Q: The target is UPF0122 protein BN491_01321 from Eubacteriales: MQNKLELSLLIDYYGAFLTDNQCEMLKLNCEEDFSLAEIAEQKGISRQGVRDALQRGEKILLEMEEKLGLAARDRRLKVLIAELSAEVRRCTFNEAARERINTLLSQLTEITEGKDGI

The starting design is a 70-residue minibinder: PPPPSMREVLEEFRIALAEIDEIIEENEGELSEEELRRARAALAYASDALEEAYEAEVARRRRLLRGLRR

The predicted pose of the binder on its target:
Amino acid sequence: MQNKLELSLLIDYYGAFLTDNQCEMLKLNCEEDFSLAEIAEQKGISRQGVRDALQRGEKILLEMEEKLGLAARDRRLKVLIAELSAEVRRCTFNEAARERINTLLSQLTEITEGKDGI
Amino acid sequence: PPPPSMREVLEEFRIALAEIDEIIEENEGELSEEELRRARAALAYASDALEEAYEAEVARRRRLLRGLRR
């Protein structure tokens, strides 16, 4: 099983490929930290049924990431931004130039987080 | 607005790197030769890494399109 943090991140990219049931159960397990027993009680199904739905949902997320690579792309871009930021910080740019560069790097960071709206 | 595509994200990075290059050029008189070399090397490294990410994404999209045609 992938760790819960990784699966929670993949839901952000590929949740639309999950059934509502799979998505809800994965969010309960990975984001809310509900046990299989707690999910089963809430949904009125067996623990094995919860396990099967989680495993099917996990498989879809991993297959989509294998095919599309959006999370890996964003991780690579974030590392790139951090490395460039560290090198710029070592230079003695004047305050105005440093602020312009930091603003650009912040904008790139926001884009790699994939957020729409606010 | 709709979420940006992979191509749009990579293009925004290219534009931002070009703007940082302009800022370095505008301020080169205030940096030592060693600082300029270091800043330009960091930017070149970032540009090369971005091109590698773009090429990897294009290859991945081609595999996806082939899979969808089956």

Where do they meet?

A: Along the target's C-terminal helices. Binder helix 1 lies against target L77, I81, I101, L104, L108 and I111, while helix 2 runs from target T92 past L80 to K67. All structures and outcomes here are computed predictions, not laboratory measurements.

Q: What does E57Q/L64F do in helix 2?

A: It is predicted to be beneficial and becomes the running best. E57 only grazes target L68, whereas Q57 hydrogen-bonds to its backbone and rests against target R73. L64 meets target K67, and the larger F64 also reaches target M64 and L68. Either change could account for the gain.

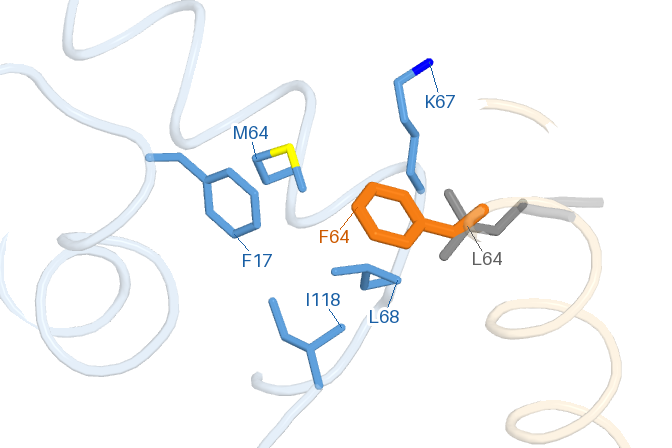
L64F near target M64, K67 and L68, with the old side chain gray, the new one orange and target residues blue. In every panel, a dashed line is a polar contact in that particular model; the text counts only contacts that most of the models share.

Q: Next, P3D/E19Q, in the N-terminal loop and helix 1?

A: The pair is predicted to be neutral and is not kept. P3 touches target D116 and G117, while D3 finds no lasting partner. Q19 lies on target L104 just as E19 does, suggesting that this contact needs no charge.

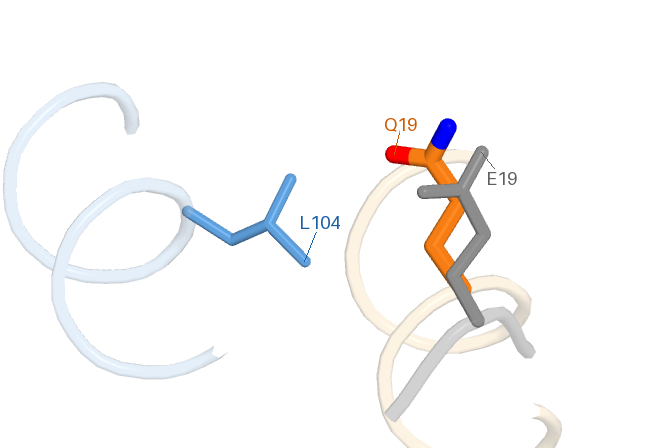
E19Q beside target L104.

Q: And A46Y, midway along helix 2?

A: It comes out behind in the prediction. A46 hardly reaches target L80. Tyrosine covers target L80, E83 and L84 and hydrogen-bonds to E83, but binder I20 loses target I101, and binder Y45 loses target L80. The ring may crowd the fit despite its new contacts.

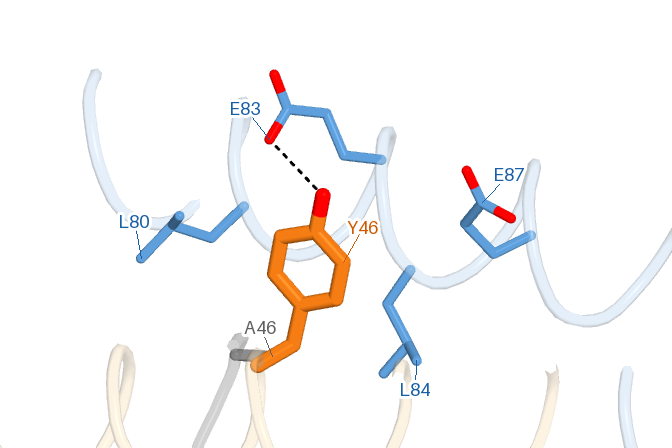
A46Y with target L80, E83, L84 and E87.

Q: How does I20M fare in helix 1?

A: The prediction stays level, so I20 remains. Isoleucine sits among target I101, L104 and L105, and methionine trades I101 for L84. This hydrophobic patch apparently accepts either shape.

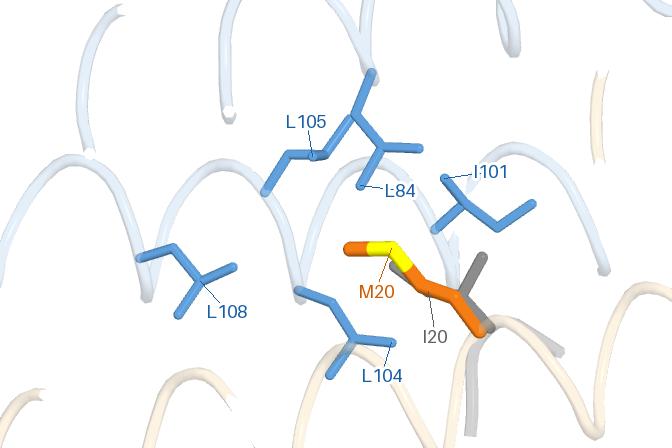
I20M among target L84, I101, L104 and L105.

Q: What about E30T, at that helix's end?

A: It is predicted to be neutral, and the running best stands. E30 hydrogen-bonds to target N94, while the shorter threonine only skims target T92 and N94. That bond appears dispensable.

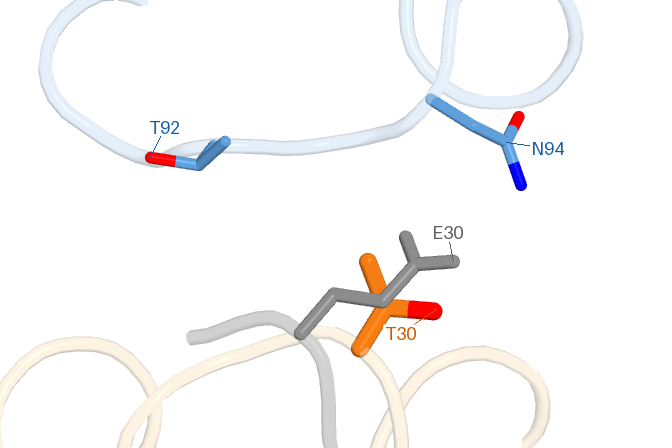
E30T near target T92 and N94.

Q: And P4F/E35A, one change in each helix?

A: This design is predicted to be deleterious. P4 shares a backbone hydrogen bond with target G117, but F4 has no stable contact. E35 lies against target C91 and T92 and hydrogen-bonds to T92, including its backbone. Alanine cannot form those side-chain bonds and keeps only C91. Either loss may matter.

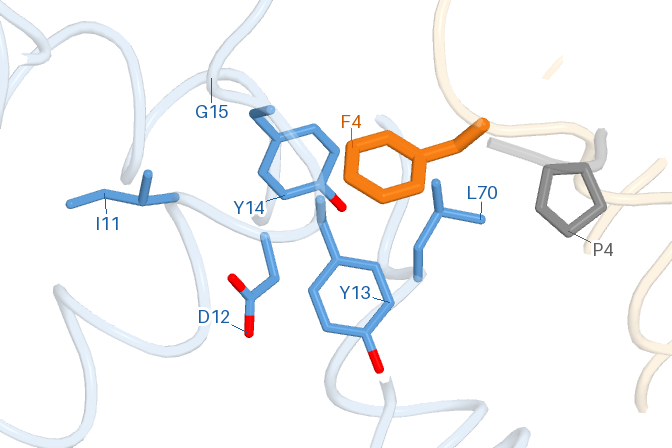
P4F near target Y13, Y14 and L70, with the old binder overlaid on the new pose.

Q: What happens with V9E/A39D, in helices 1 and 2?

A: It falls behind in the prediction. E9 keeps valine's contact with target I111 and adds a salt bridge to target R73. A39 brushes target C91, whereas D39 puts a negative charge near target E87. Repulsion may outweigh the bridge, though neither change is tried alone.

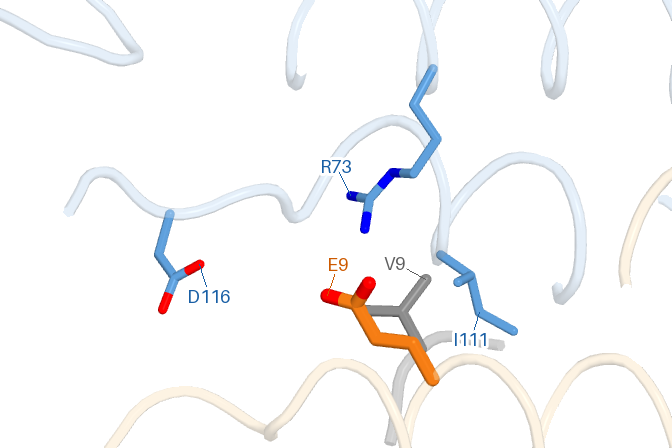
V9E with target R73, I111 and D116.

Q: And E12I/E35M, again spanning both helices?

A: It is predicted to be strongly deleterious. No reliable pose emerges, so the new contacts are unknown. The changes replace E12, which rests on target I111, and E35, whose hydrogen bonds to target T92 methionine could not reproduce. Losing those bonds is a plausible but unproven cause.

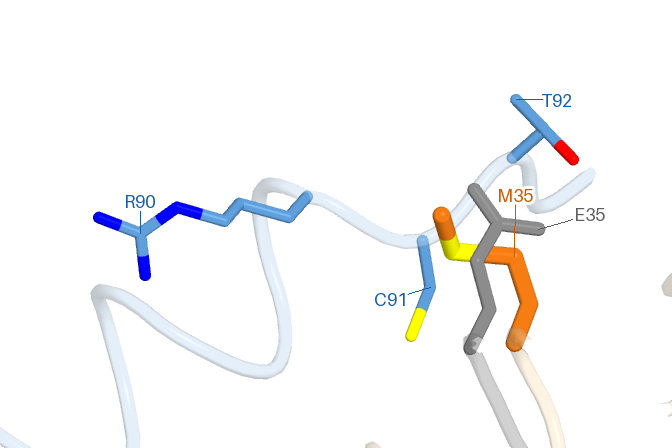
E35M near target R90, C91 and T92.

Q: How about V9S in helix 1 with L50T in helix 2?

A: V9S/L50T comes out ahead in the prediction and is the new running best. S9 retains little of valine's contact with target I111, but binder F13 now reaches that residue. L50 grazes target L77 and L80, while T50 settles on L77, and binder Y54 gains target R73 and L77. Smaller side chains may let their aromatic neighbours sit closer.

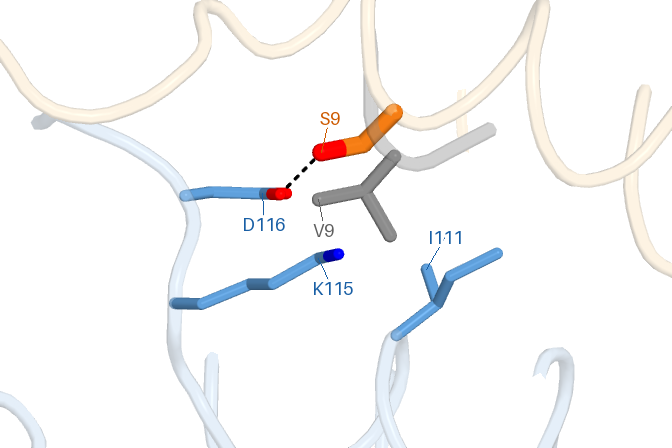
V9S near target I111, K115 and D116.

Q: What does I23L do in helix 1?

A: It is predicted to be neutral and is left out. I23 contacts target A97, R100 and I101, and leucine keeps the latter two. The salt bridge to target R100 passes from binder E26 to E19, so either glutamate seems able to serve.

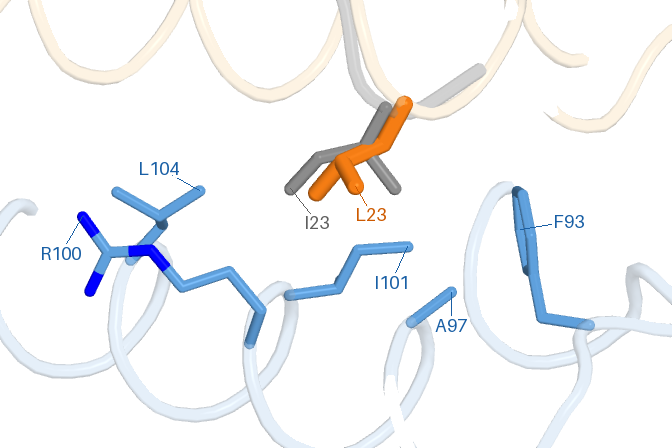
I23L with target A97, R100 and I101.

Q: And E12G/Y54W, one per helix?

A: It ties in the prediction, leaving the running best unchanged. E12 by now only skims target I111 and K115, so glycine has little contact to lose. W54 gives up tyrosine's hold on target R73 and L77, merely brushing R73 and D116. The contacts don't explain why that goes unpenalized.

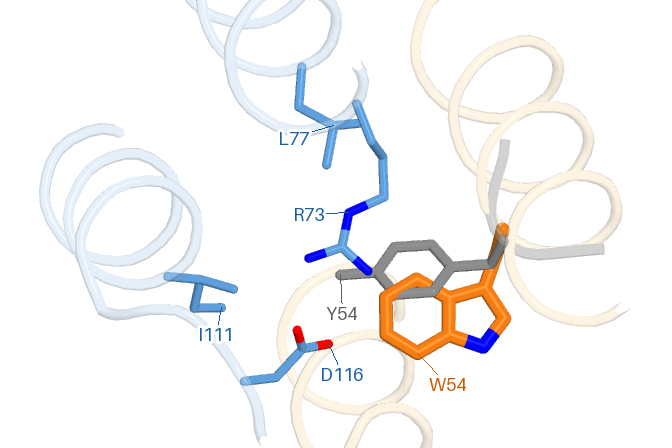
Y54W near target R73, L77 and D116.

Q: What about E12K alone?

A: It is predicted to be beneficial and joins the running best. Lysine rests on target I111, which glutamate hardly touches, while binder I20 regains target I101 and binder E35 packs against target T92 again. Lysine's long hydrocarbon stem may suit the edge of this hydrophobic surface.

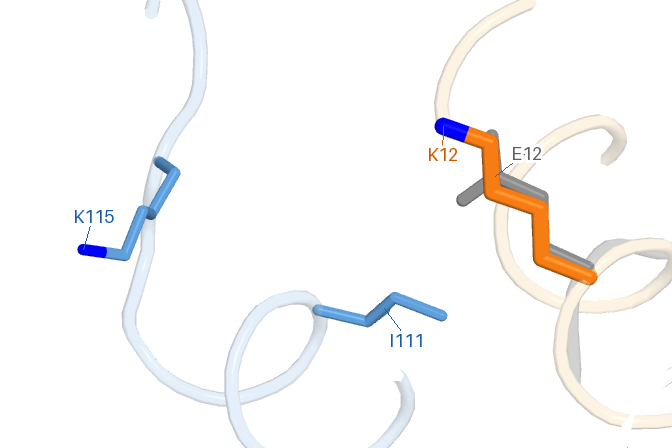
E12K beside target I111 and K115.

Q: Next, E35Y/Y45Q, both in helix 2?

A: It comes out far behind in the prediction, with no dependable pose. It replaces E35, the hydrogen-bond partner of target T92, and removes the Y45 ring from target L80. Every design replacing E35 fares worse, which suggests that it is an anchor, though each carries a second change.

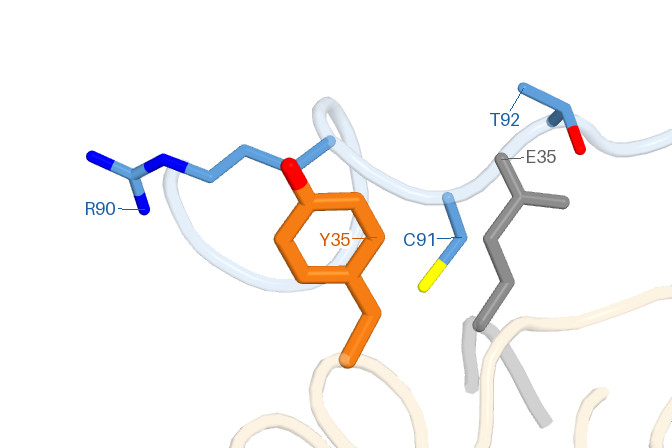
E35Y near target R90, C91 and T92.

Q: How does F13L/Q57H fare, in helices 1 and 2?

A: It is predicted to be deleterious, and the binder shifts position. F13 spans target L77, I81, L108, I111 and T112, but the smaller leucine misses L108 and T112. H57 loses glutamine's bond to the target L68 backbone and its contacts with target L70 and R73. Both losses could contribute.

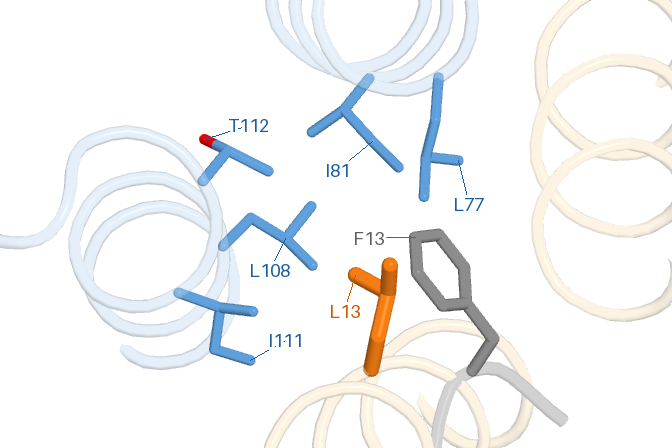
F13L among target L77, I81, L108, I111 and T112.

Q: And N27H/R38D, toward the turn between the helices?

A: The pair is predicted to be neutral and is not adopted. H27 keeps target F93 and gains A97, but lacks asparagine's hydrogen bond to target N94. R38 forms a salt bridge with target E87 while sitting near the positive target R90. D38 faces E87 with a like charge instead. Arginine's mixed surroundings may make it cheap to lose.

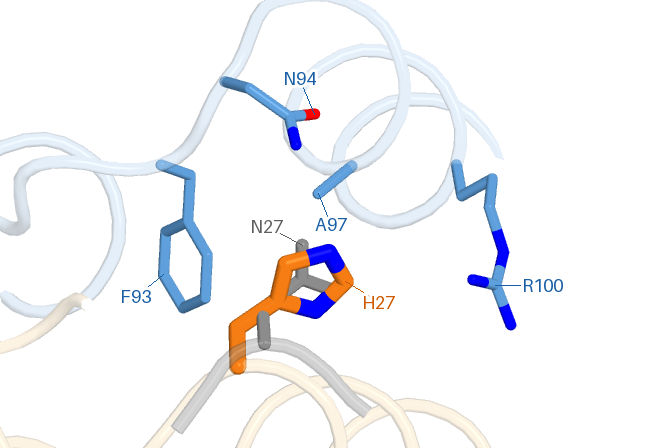
N27H with target F93, N94 and A97.

Q: What about E8S/S9V, early in helix 1?

A: It comes out behind in the prediction. Position 8 has no regular target partner either way. Unlike serine, V9 presses on target R73 and I111, but binder F13 loses I111, T50 loses target L77 and Y54 loses R73. Bulk at position 9 may hinder those residues, although E8S could also contribute.

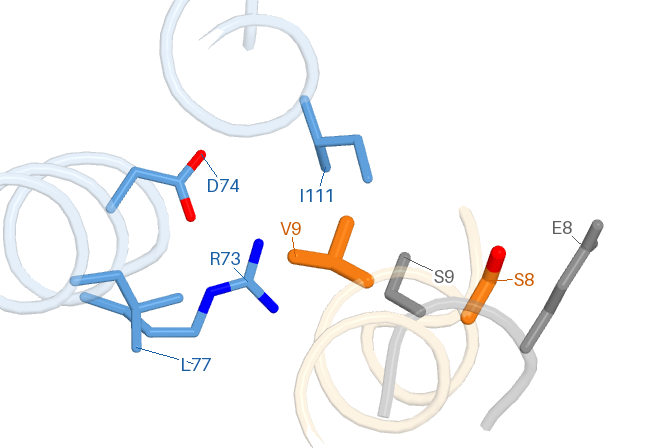
E8S/S9V near target R73, L77 and I111.

Q: And K12D/R60Y, in helices 1 and 2?

A: This design is predicted to be deleterious, and the pose moves. D12 scarcely reaches target I111, where lysine rests. R60 hydrogen-bonds to the backbone of target E66 and K67. Y60 bonds to the target Y13 backbone instead, lying against target Y14, F17, L68 and L70. Binder A49, T50 and Y54 lose contacts, so the new grip may pull helix 2 out of place.

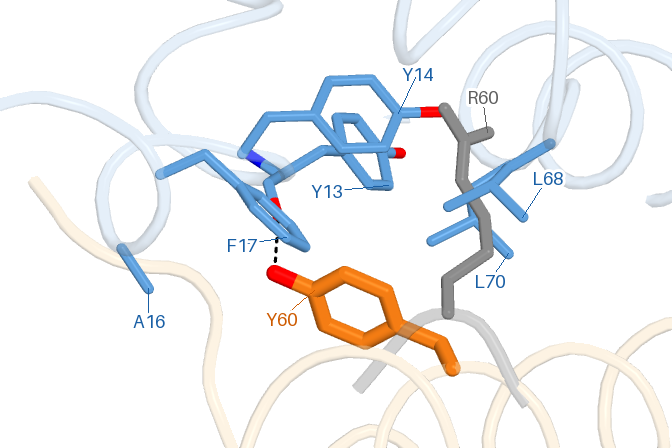
R60Y near target Y13, Y14, F17, L68 and L70, with the old binder overlaid on the new pose.

Q: Which design is best overall?

A: The one carrying V9S/E12K/L50T/E57Q/L64F, which comes out far ahead of the start in the prediction, with a confidently modelled interface: PPPPSMRESLEKFRIALAEIDEIIEENEGELSEEELRRARAALAYASDATEEAYEAQVARRRRFLRGLRR

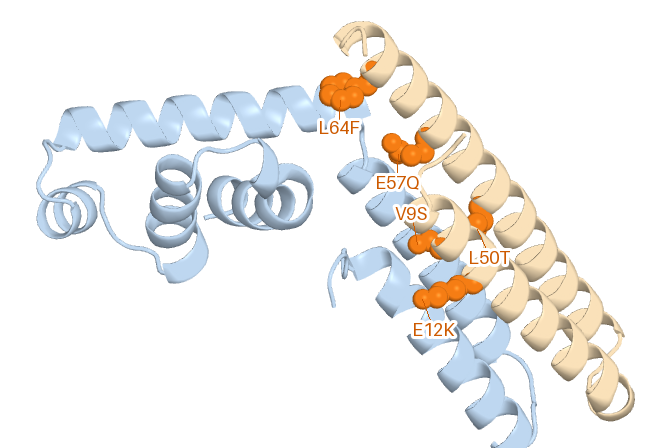
The final complex, with the target pale blue, the binder pale orange and side chains that differ from the start as orange spheres.

Q: What does this target want from a binder?

A: The predictions favor a hydrophobic face on helix 1, with aromatic F13 reaching target L77, I81 and L108, and aliphatic side chains at 20 and 23. Beside target I111, they favor lysine at 12 and a small residue at 9.

On helix 2, they favor E35 hydrogen-bonding to target T92, T50 on target L77, Q57 and R60 bonding to the target backbone from E66 to L68, and F64 covering target M64, K67 and L68. Most of these preferences rest on paired changes, so individual credit is uncertain.

The predictions argue against tyrosine at 46 and, more tentatively, against replacing E35, shrinking F13, or placing an acid at 39 near target E87. Extra contacts that displace existing packing tend to be predicted as deleterious.